The starting design is a 93-residue minibinder that lays two helices against the largely helical surface of its target, a bacterial ferritin/DPS domain-containing protein. All structures and binding outcomes described here are computed rather than measured.

Target sequence: MENDGNFSDISKHQCLRDDNRESISPEQMLAELRADNRELTRCLRLTHVACEKHNDVATASSIENWIDETERRTWFLSETVRDL

Starting design: DESEKELKELLKEFVELAEEIEEDAEEAIEELNKEAPSMSPGKREFILEAYKDALELVAKPIKALAEMVDDDDLKKKAEKAIKKLEELIKKLS

Structure prediction before any mutation:
């Protein structure tokens, strides 16, 4: 349950300036990885478009598989972070 | 050829993303080593395997695009990036 309007007061109160760099929690590690996977998906989708323009069917097919993998991992990371 | 320019830009983006994932993985490794006595082995293993999987995956488009572009400078950057990825993947294996 979230009342994000009020909950965000503490997170917006003052981002801890230096503390973000000194240590990260396992949850933050997975959140960063999830963000990395989402960026990977975005770049792959752009590359897929470029490969289709080149009629490079084999590469485009490989990219489709890689996109599927990143999206599965992004979903899995989101579910796992909540439980761990 | 204009299409090749687009592929070069994408290759640069993947190389930058690989570097970001490597930085995140190195930080995670360091933090998990500090917490090893207090963290369940399963949680540690899951996090490290998840990072390893991402490093392995980002290497694939870099290899593919490096073969498609005709730019020696960029090919060298891609080869260096792949080498760094492979070293870190081995460290996590």
């Amino acid at each position: 349950m979230e009342n994000d309007g009020n909950f965000s007061d503490i997170s917006k109160h003052q981002c801890l300036r230096d503390d973000n760099r000194e240590s990260i929690s396992p949850e933050q590690m997975l959140a960063e990885l999830r963000a990395d996977n989402r960026e990977l998906t975005r770049c792959l989708r752009l590359t897929h478009v470029a490969c289709e323009k080149h009629n490079d069917v084999a590469t485009a097919s490989s990219i489709e598989n890689w996109i599927d993998e990143t999206e599965r991992r992004t979903w899995f990371l989101s579910e796992t972070v909540r439980d761990l | 050829d204009e299409s090749e320019k687009e592929l070069k830009e994408l290759l640069k983006e993947f190389v930058e993303l690989a570097e970001e994932i490597e930085e995140d993985a190195e930080e995670a490794i360091e933090e998990l080593n500090k917490e090893a006595p207090s963290m369940s082995p399963g949680k540690r293993e899951f996090i490290l395997e998840a990072y390893k999987d991402a490093l392995e995956l980002v290497a694939k488009p870099i290899k593919a695009l490096a073969e498609m572009v005709d730019d020696d400078d960029l090919k060298k950057k891609a080869e260096k990036a792949i080498k760094k990825l492979e070293e870190l993947i081995k460290k996590l294996s």

On the binder's first helix, L10, F14 and L17 cover a stretch of the target that includes L40, C43, L44 and T47, while the binder's E20, D24 and E27 lie near the target's acidic E32 and D36. On the second helix, F46 and I47 meet the region around target L30, Y51 rests on target L33, and L57, K60, P61 and A64 gather around target W66. This design is the first baseline. Each step makes substitutions in the binder and is compared with the baseline, which changes only when predicted affinity increases.

Step 1 combines E27Q, A54S and K60R, and predicted affinity is essentially unchanged. Q27 keeps the contact with target I24 and removes a negative charge near target E32. S54 gains a hydrogen bond to target N37, and R60 stays on target W66 while forming a salt bridge with target E69. These polar changes look favorable but bring no net gain, and they are not kept.

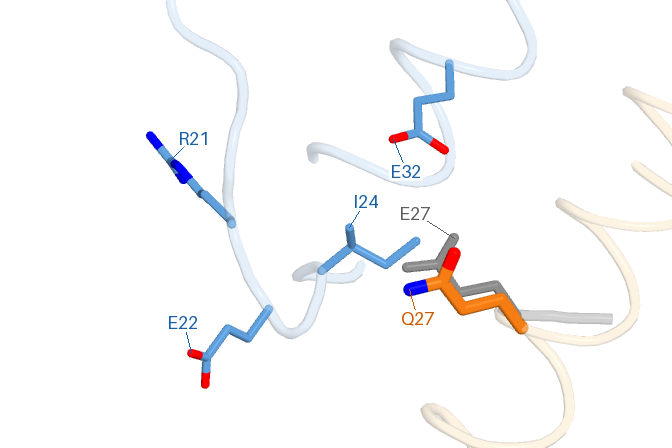
E27Q near target I24 and E32, with the old side chain in gray, the new one in orange and target residues in blue. Throughout, dashed lines are the polar contacts of just the one model drawn; the description keeps to bonds found in a majority of the models.

In step 2, S3H, L17Y and Y51K are predicted to destabilize the complex severely. H3 touches target H54 without the serine's hydrogen bond. Y17 keeps the leucine's partners and adds a hydrogen bond to the backbone of target D36. K51 loses the tyrosine's bond to the backbone of target M29 and most of its contact with target L33, and binder D53 loses its backbone hydrogen bond to target R73. Putting a charge in place of a ring beside nonpolar L33 is a plausible cause, though it is not tested alone.

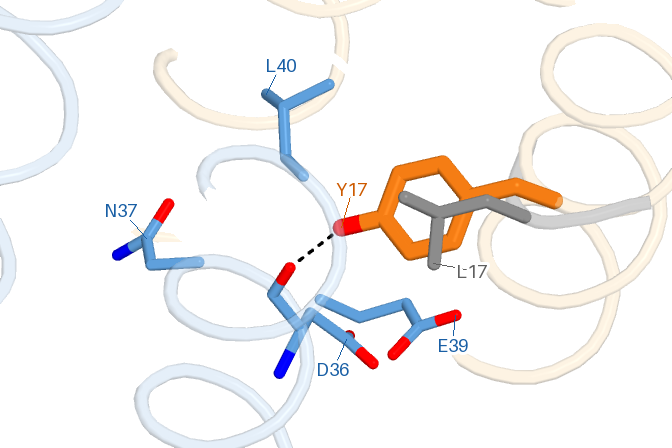
L17Y beside target D36, N37, E39 and L40.

Step 3 introduces F14H and M39E, and predicted affinity increases. H14 gives up the phenylalanine's contact with target L40, but still lies against target C43 and L44 and forms a hydrogen bond to target T47. E39, in a binder loop, loses the methionine's contact with target P26 and finds no lasting partner. A ring that can both pack and hydrogen-bond may suit this partly polar site, although the two effects cannot be separated. Both substitutions enter the baseline.

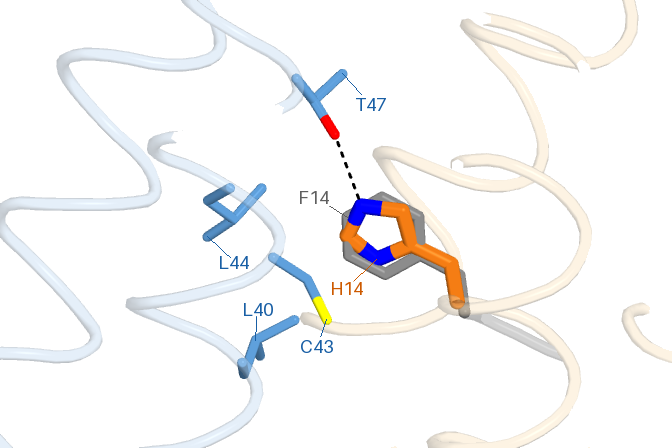
F14H among target L40, C43, L44 and T47.

With E13A, E20Q and E27G in step 4, predicted affinity stays about level. Position 13 only grazes the target before and after. Q20 and G27 remove negative charges near target D36 and E32, but G27 also gives up contact with target I24, and binder L7 comes away from target A50. Either the repulsion costs little or the lost packing offsets its relief. The baseline stands.

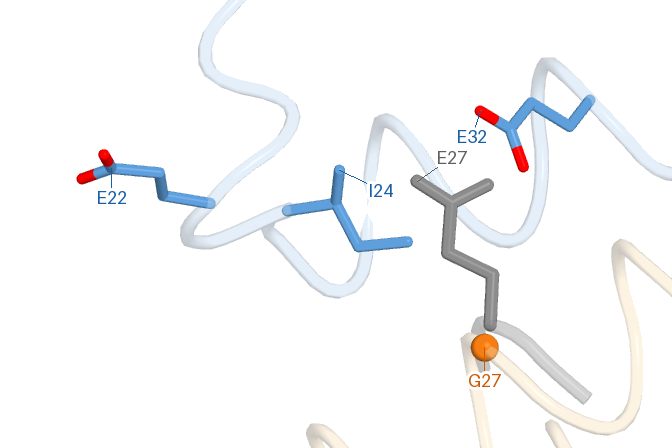
E27G with target E22, I24 and E32.

Step 5 pairs A54L with K60P, and predicted affinity decreases. The larger L54 reaches target N37, and P60 remains against target W66. Nearby, binder A50 gains contact with target L33, but binder Y51 loses both its hydrogen bond and its packing with target M29. Proline lacks the backbone NH that a helix needs, so it may distort the second helix; the added bulk at position 54 could also shift Y51.

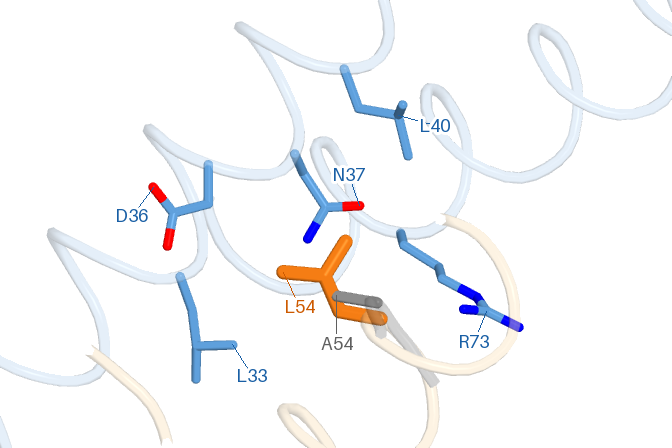
A54L surrounded by target L33, D36, N37, L40 and R73.

D24R and E31T, in step 6, make little difference to predicted affinity. R24 replaces an acid near target E32 and D36, lies along both and forms a salt bridge with D36. The shorter T31 retains target M29 but no longer reaches target S23 or I24, and binder Y51 stops packing against M29. Better charge pairing may be balanced by the reduced contact, and neither substitution is retained.

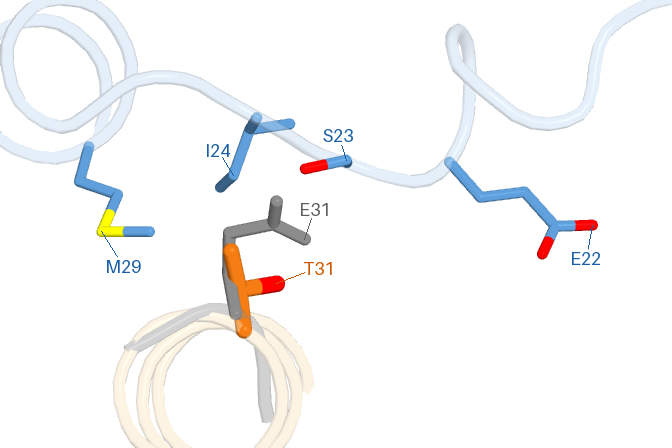
E31T near target E22, S23, I24 and M29.

In step 7, K43Y and K60M leave the predicted stability of the complex much as it is. Y43 rests on target P26 and M60 on target W66, as the lysines do, while binder Y51 loses its packing with target M29. This suggests that a lysine's hydrocarbon stem serves these contacts about as well as a more hydrophobic side chain. The baseline keeps its lysines.

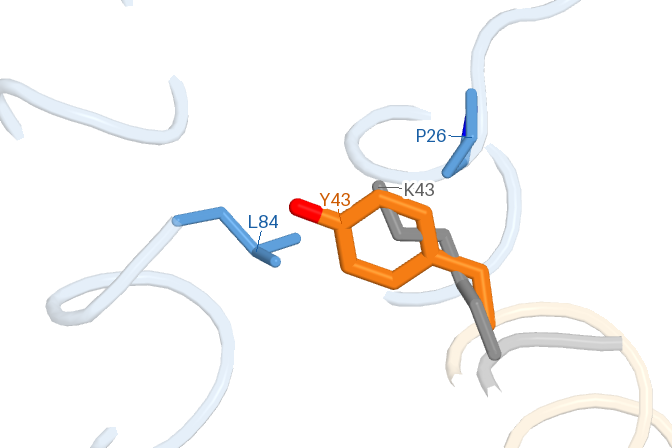
K43Y with target P26 and L84.

Step 8 makes F46Y and L57K, which are predicted to destabilize the complex. Y46 keeps target L30 but exchanges target F76 and T80 for L77. Where L57 spans target L40, W66, E69 and T70, K57 touches only E69. Binder D53 trades its backbone hydrogen bond to target R73 for a salt bridge. The loss of nonpolar contact at either substituted position could explain the result.

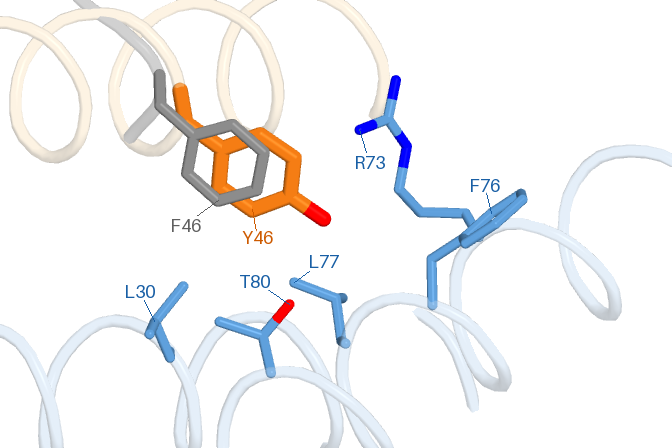
F46Y among target L30, R73, F76, L77 and T80.

After E6I, A28Y and D53A in step 9, predicted affinity decreases. I6 cannot form the glutamate's salt bridge with target K53 and only brushes target A50. A53 loses the backbone hydrogen bond and nearly all contact with target R73. Y28 extends from target M29 to I24 and E32, but this wider coverage apparently does not compensate for removing acids that face basic target residues.

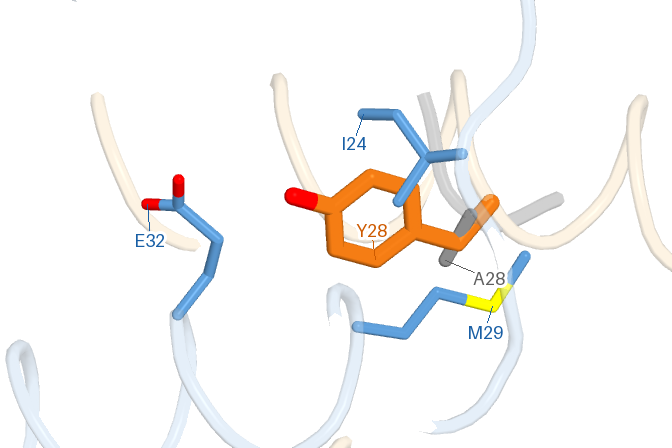
A28Y beside target I24, M29 and E32.

Step 10 brings together L17A, L57Y and K60L, and the complex is predicted to be less stable. A17 is too short to reach target E39 and L40. Y57 holds on to target W66 and E69 but loses target L40 and T70, while L60 preserves the contact with W66. Both replaced leucines cover target L40 in the baseline, so uncovering that hydrophobic side chain is a likely contributor.

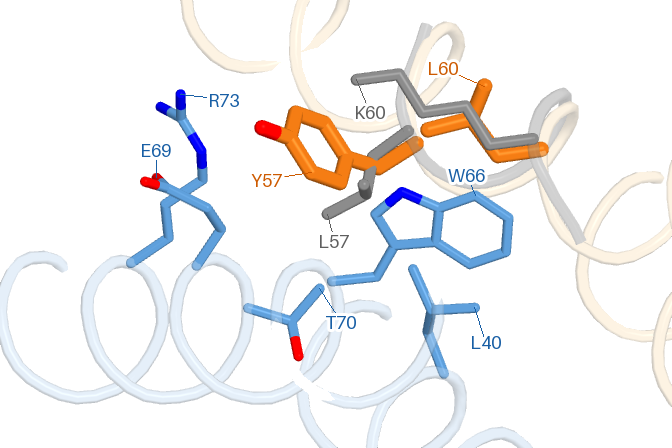
L57Y and K60L with target L40, W66, E69, T70 and R73.

In step 11, E6D, E20A and L57E have no clear effect on predicted affinity. The shorter D6 loses the salt bridge with target K53, and A20 removes a charge near target D36. E57 leaves target W66 and T70 and sits close to the target's acidic E69, yet it keeps target L40 and forms a salt bridge with target R73. Binder K60 also pairs with E69. The new ion pairs may make up for the losses, and the baseline is unchanged.

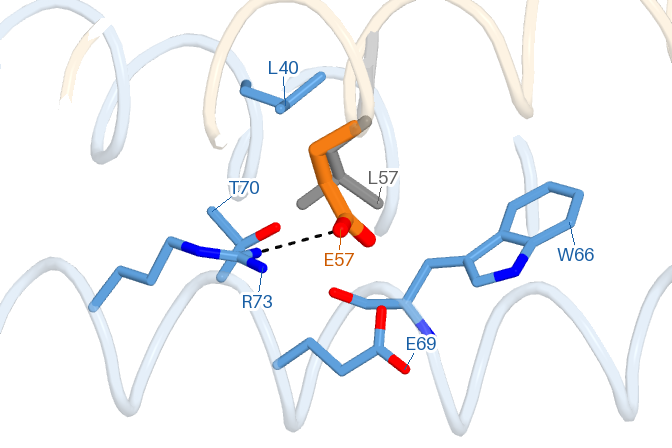
L57E among target L40, W66, E69, T70 and R73.

Step 12 tests L17I and M68R, and predicted affinity holds roughly steady. I17 keeps target E39 and L40 and adds target C43, consistent with a site that accepts an aliphatic side chain of similar size. R68 forms a salt bridge with target D56 at the expense of the methionine's contacts with target C51, H54 and T59. Neither is carried forward.

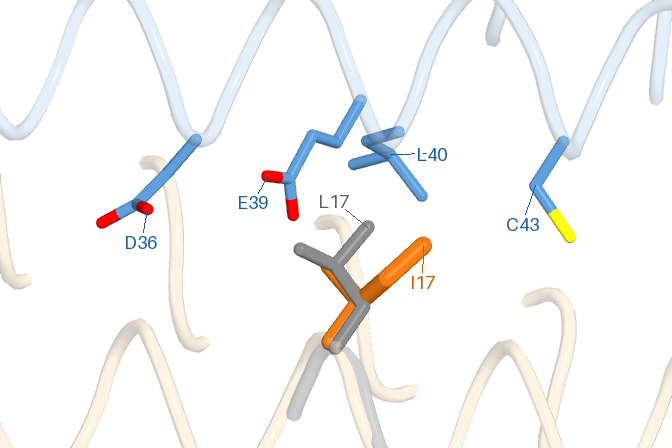
L17I near target D36, E39, L40 and C43.

With H14T, I47N and D53W in step 13, predicted affinity decreases sharply. T14 loses the hydrogen bond to target T47 and the contact with target L44, and scarcely reaches target C43. The polar N47 largely withdraws from the nonpolar patch of target P26, M29 and L30. W53 lies against target R73 but lacks the backbone hydrogen bond. Weakening both helices' contacts at once probably accounts for the size of the drop.

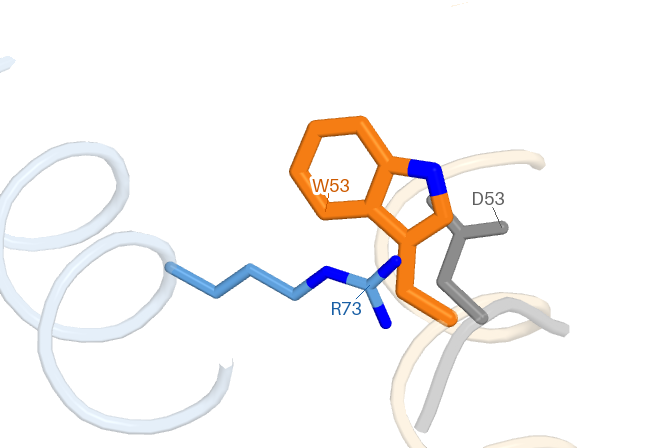
D53W beside target R73.

E27D and M68E, in step 14, are predicted to be roughly neutral. D27 no longer lies near target E32 and makes only slight contact with target I24. E68 replaces the methionine's packing with a hydrogen bond to target T59, while bringing its charge close to target D56. Both positions lie toward the ends of the interface, which may explain the tolerance. The baseline remains in place.

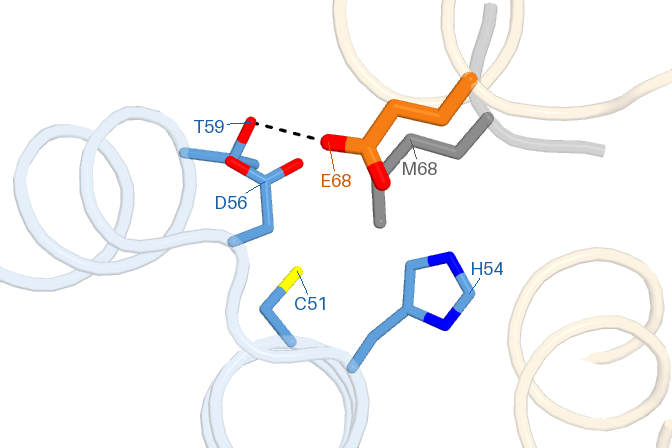
M68E with target C51, H54, D56 and T59.

In step 15, L10I and M68Y are predicted to destabilize the complex. I10 meets target L46 and T47 just as the leucine does. Y68 keeps target C51 and D56 and hydrogen-bonds to the latter, but loses target H54 and T59; binder E6 also comes away from target A50. The contacts do not readily explain the decrease, since steps 12 and 14 give up more packing at position 68 with no net penalty.

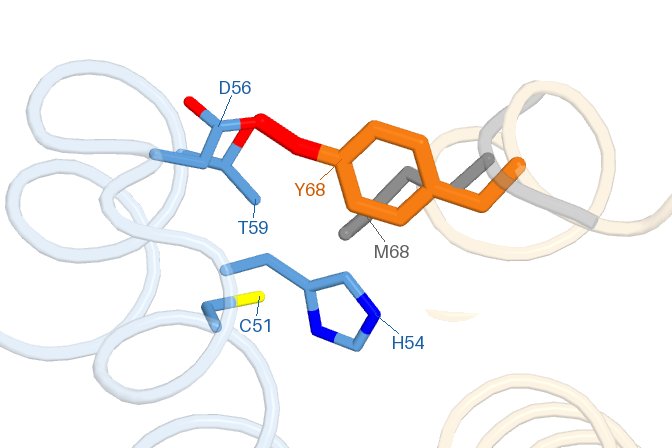
M68Y with target C51, H54, D56 and T59.

Step 16 combines L7Q, E13R and V58L, and predicted affinity decreases. Q7 loses target A50 and only skims target H54. R13 forms a salt bridge with target E39 but approaches the like-charged target R42, while L58 stays on target L40. Binder H14, though not substituted, loses its contact with target L44 and its hydrogen bond to target T47. The losses along the first helix seem to outweigh the new ion pair.

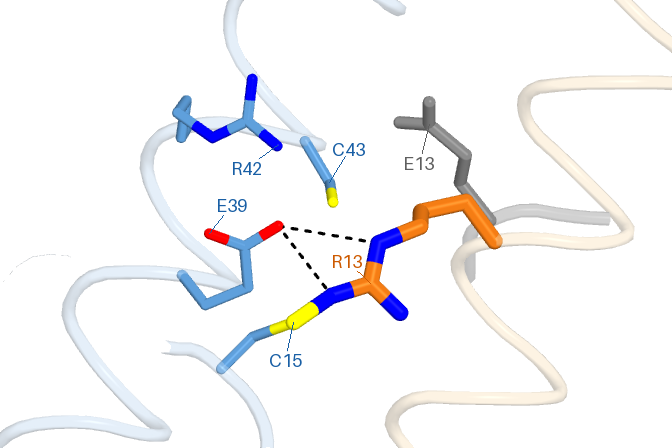
E13R near target C15, E39, R42 and C43.

In step 17, F46L, A50S and V58F are predicted to stabilize the complex. L46 keeps target F76 and T80 but releases target L30, and S50 lightly touches target L30, L33, F76 and L77. F58 retains target L40 and extends to target D36. Elsewhere, binder L17 gains target C43 and binder I21 gains target L33, while binder K43 leaves target P26 and binder D53 loses its backbone hydrogen bond to target R73. Redistributing bulk along the second helix may let the first fit more closely, but no substitution can be credited alone. All three join the baseline.

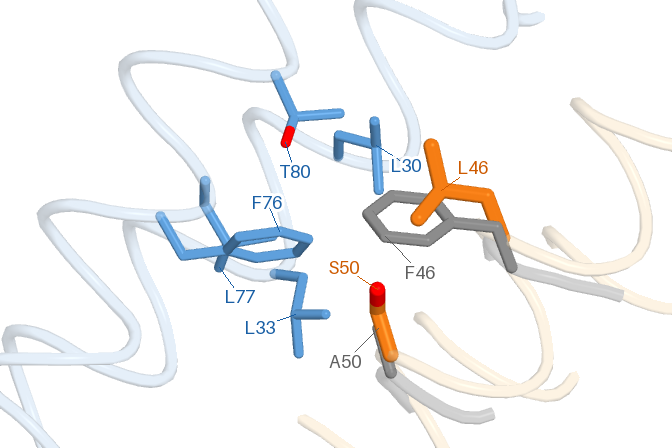
F46L and A50S among target L30, L33, F76, L77 and T80.

The best design overall carries F14H, M39E, F46L, A50S and V58F. Its predicted affinity is far higher than that of the starting design, and its interface is modelled with confidence.

Final design: DESEKELKELLKEHVELAEEIEEDAEEAIEELNKEAPSESPGKRELILESYKDALELFAKPIKALAEMVDDDDLKKKAEKAIKKLEELIKKLS

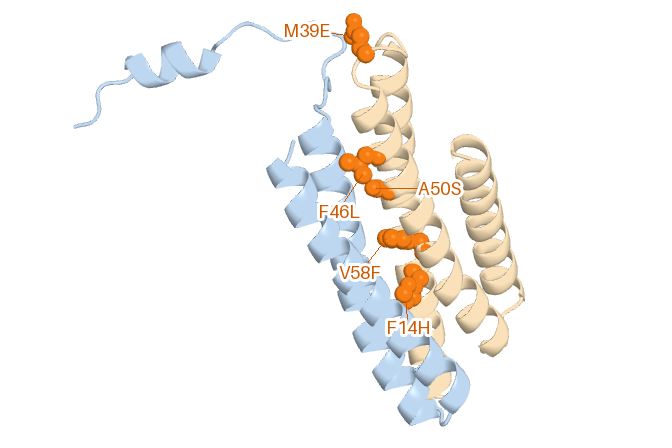
The final complex, with the target in pale blue, the binder in pale orange and side chains that differ from the start as orange spheres.

For this target, the predictions favor broad nonpolar coverage supported by well-placed hydrogen bonds, although each preference is inferred from grouped substitutions. Target L40 is best covered by leucine or isoleucine at binder position 17, leucine at 57 and phenylalanine at 58, the last in combination with binder L46 and S50. Glutamate at 57 is tolerated in a design where it keeps L40 and pairs with target R73. The favored binder also has histidine at 14 to reach target T47, a hydrophobic side chain such as isoleucine at 47 against target P26, M29 and L30, and tyrosine at 51 to link target L33 with the backbone of M29.

Binder positions 20, 27 and 43 appear permissive, as do 60 and 68 within limits, and designs that add salt bridges or relieve like charges show no net predicted gain. The predictions disfavor combinations that shrink binder residue 14 or 17, put asparagine at 47 or lysine at 51, draw residue 57 away from target L40, remove the acids at 6 and 53 together, or place a proline at 60 within the second helix.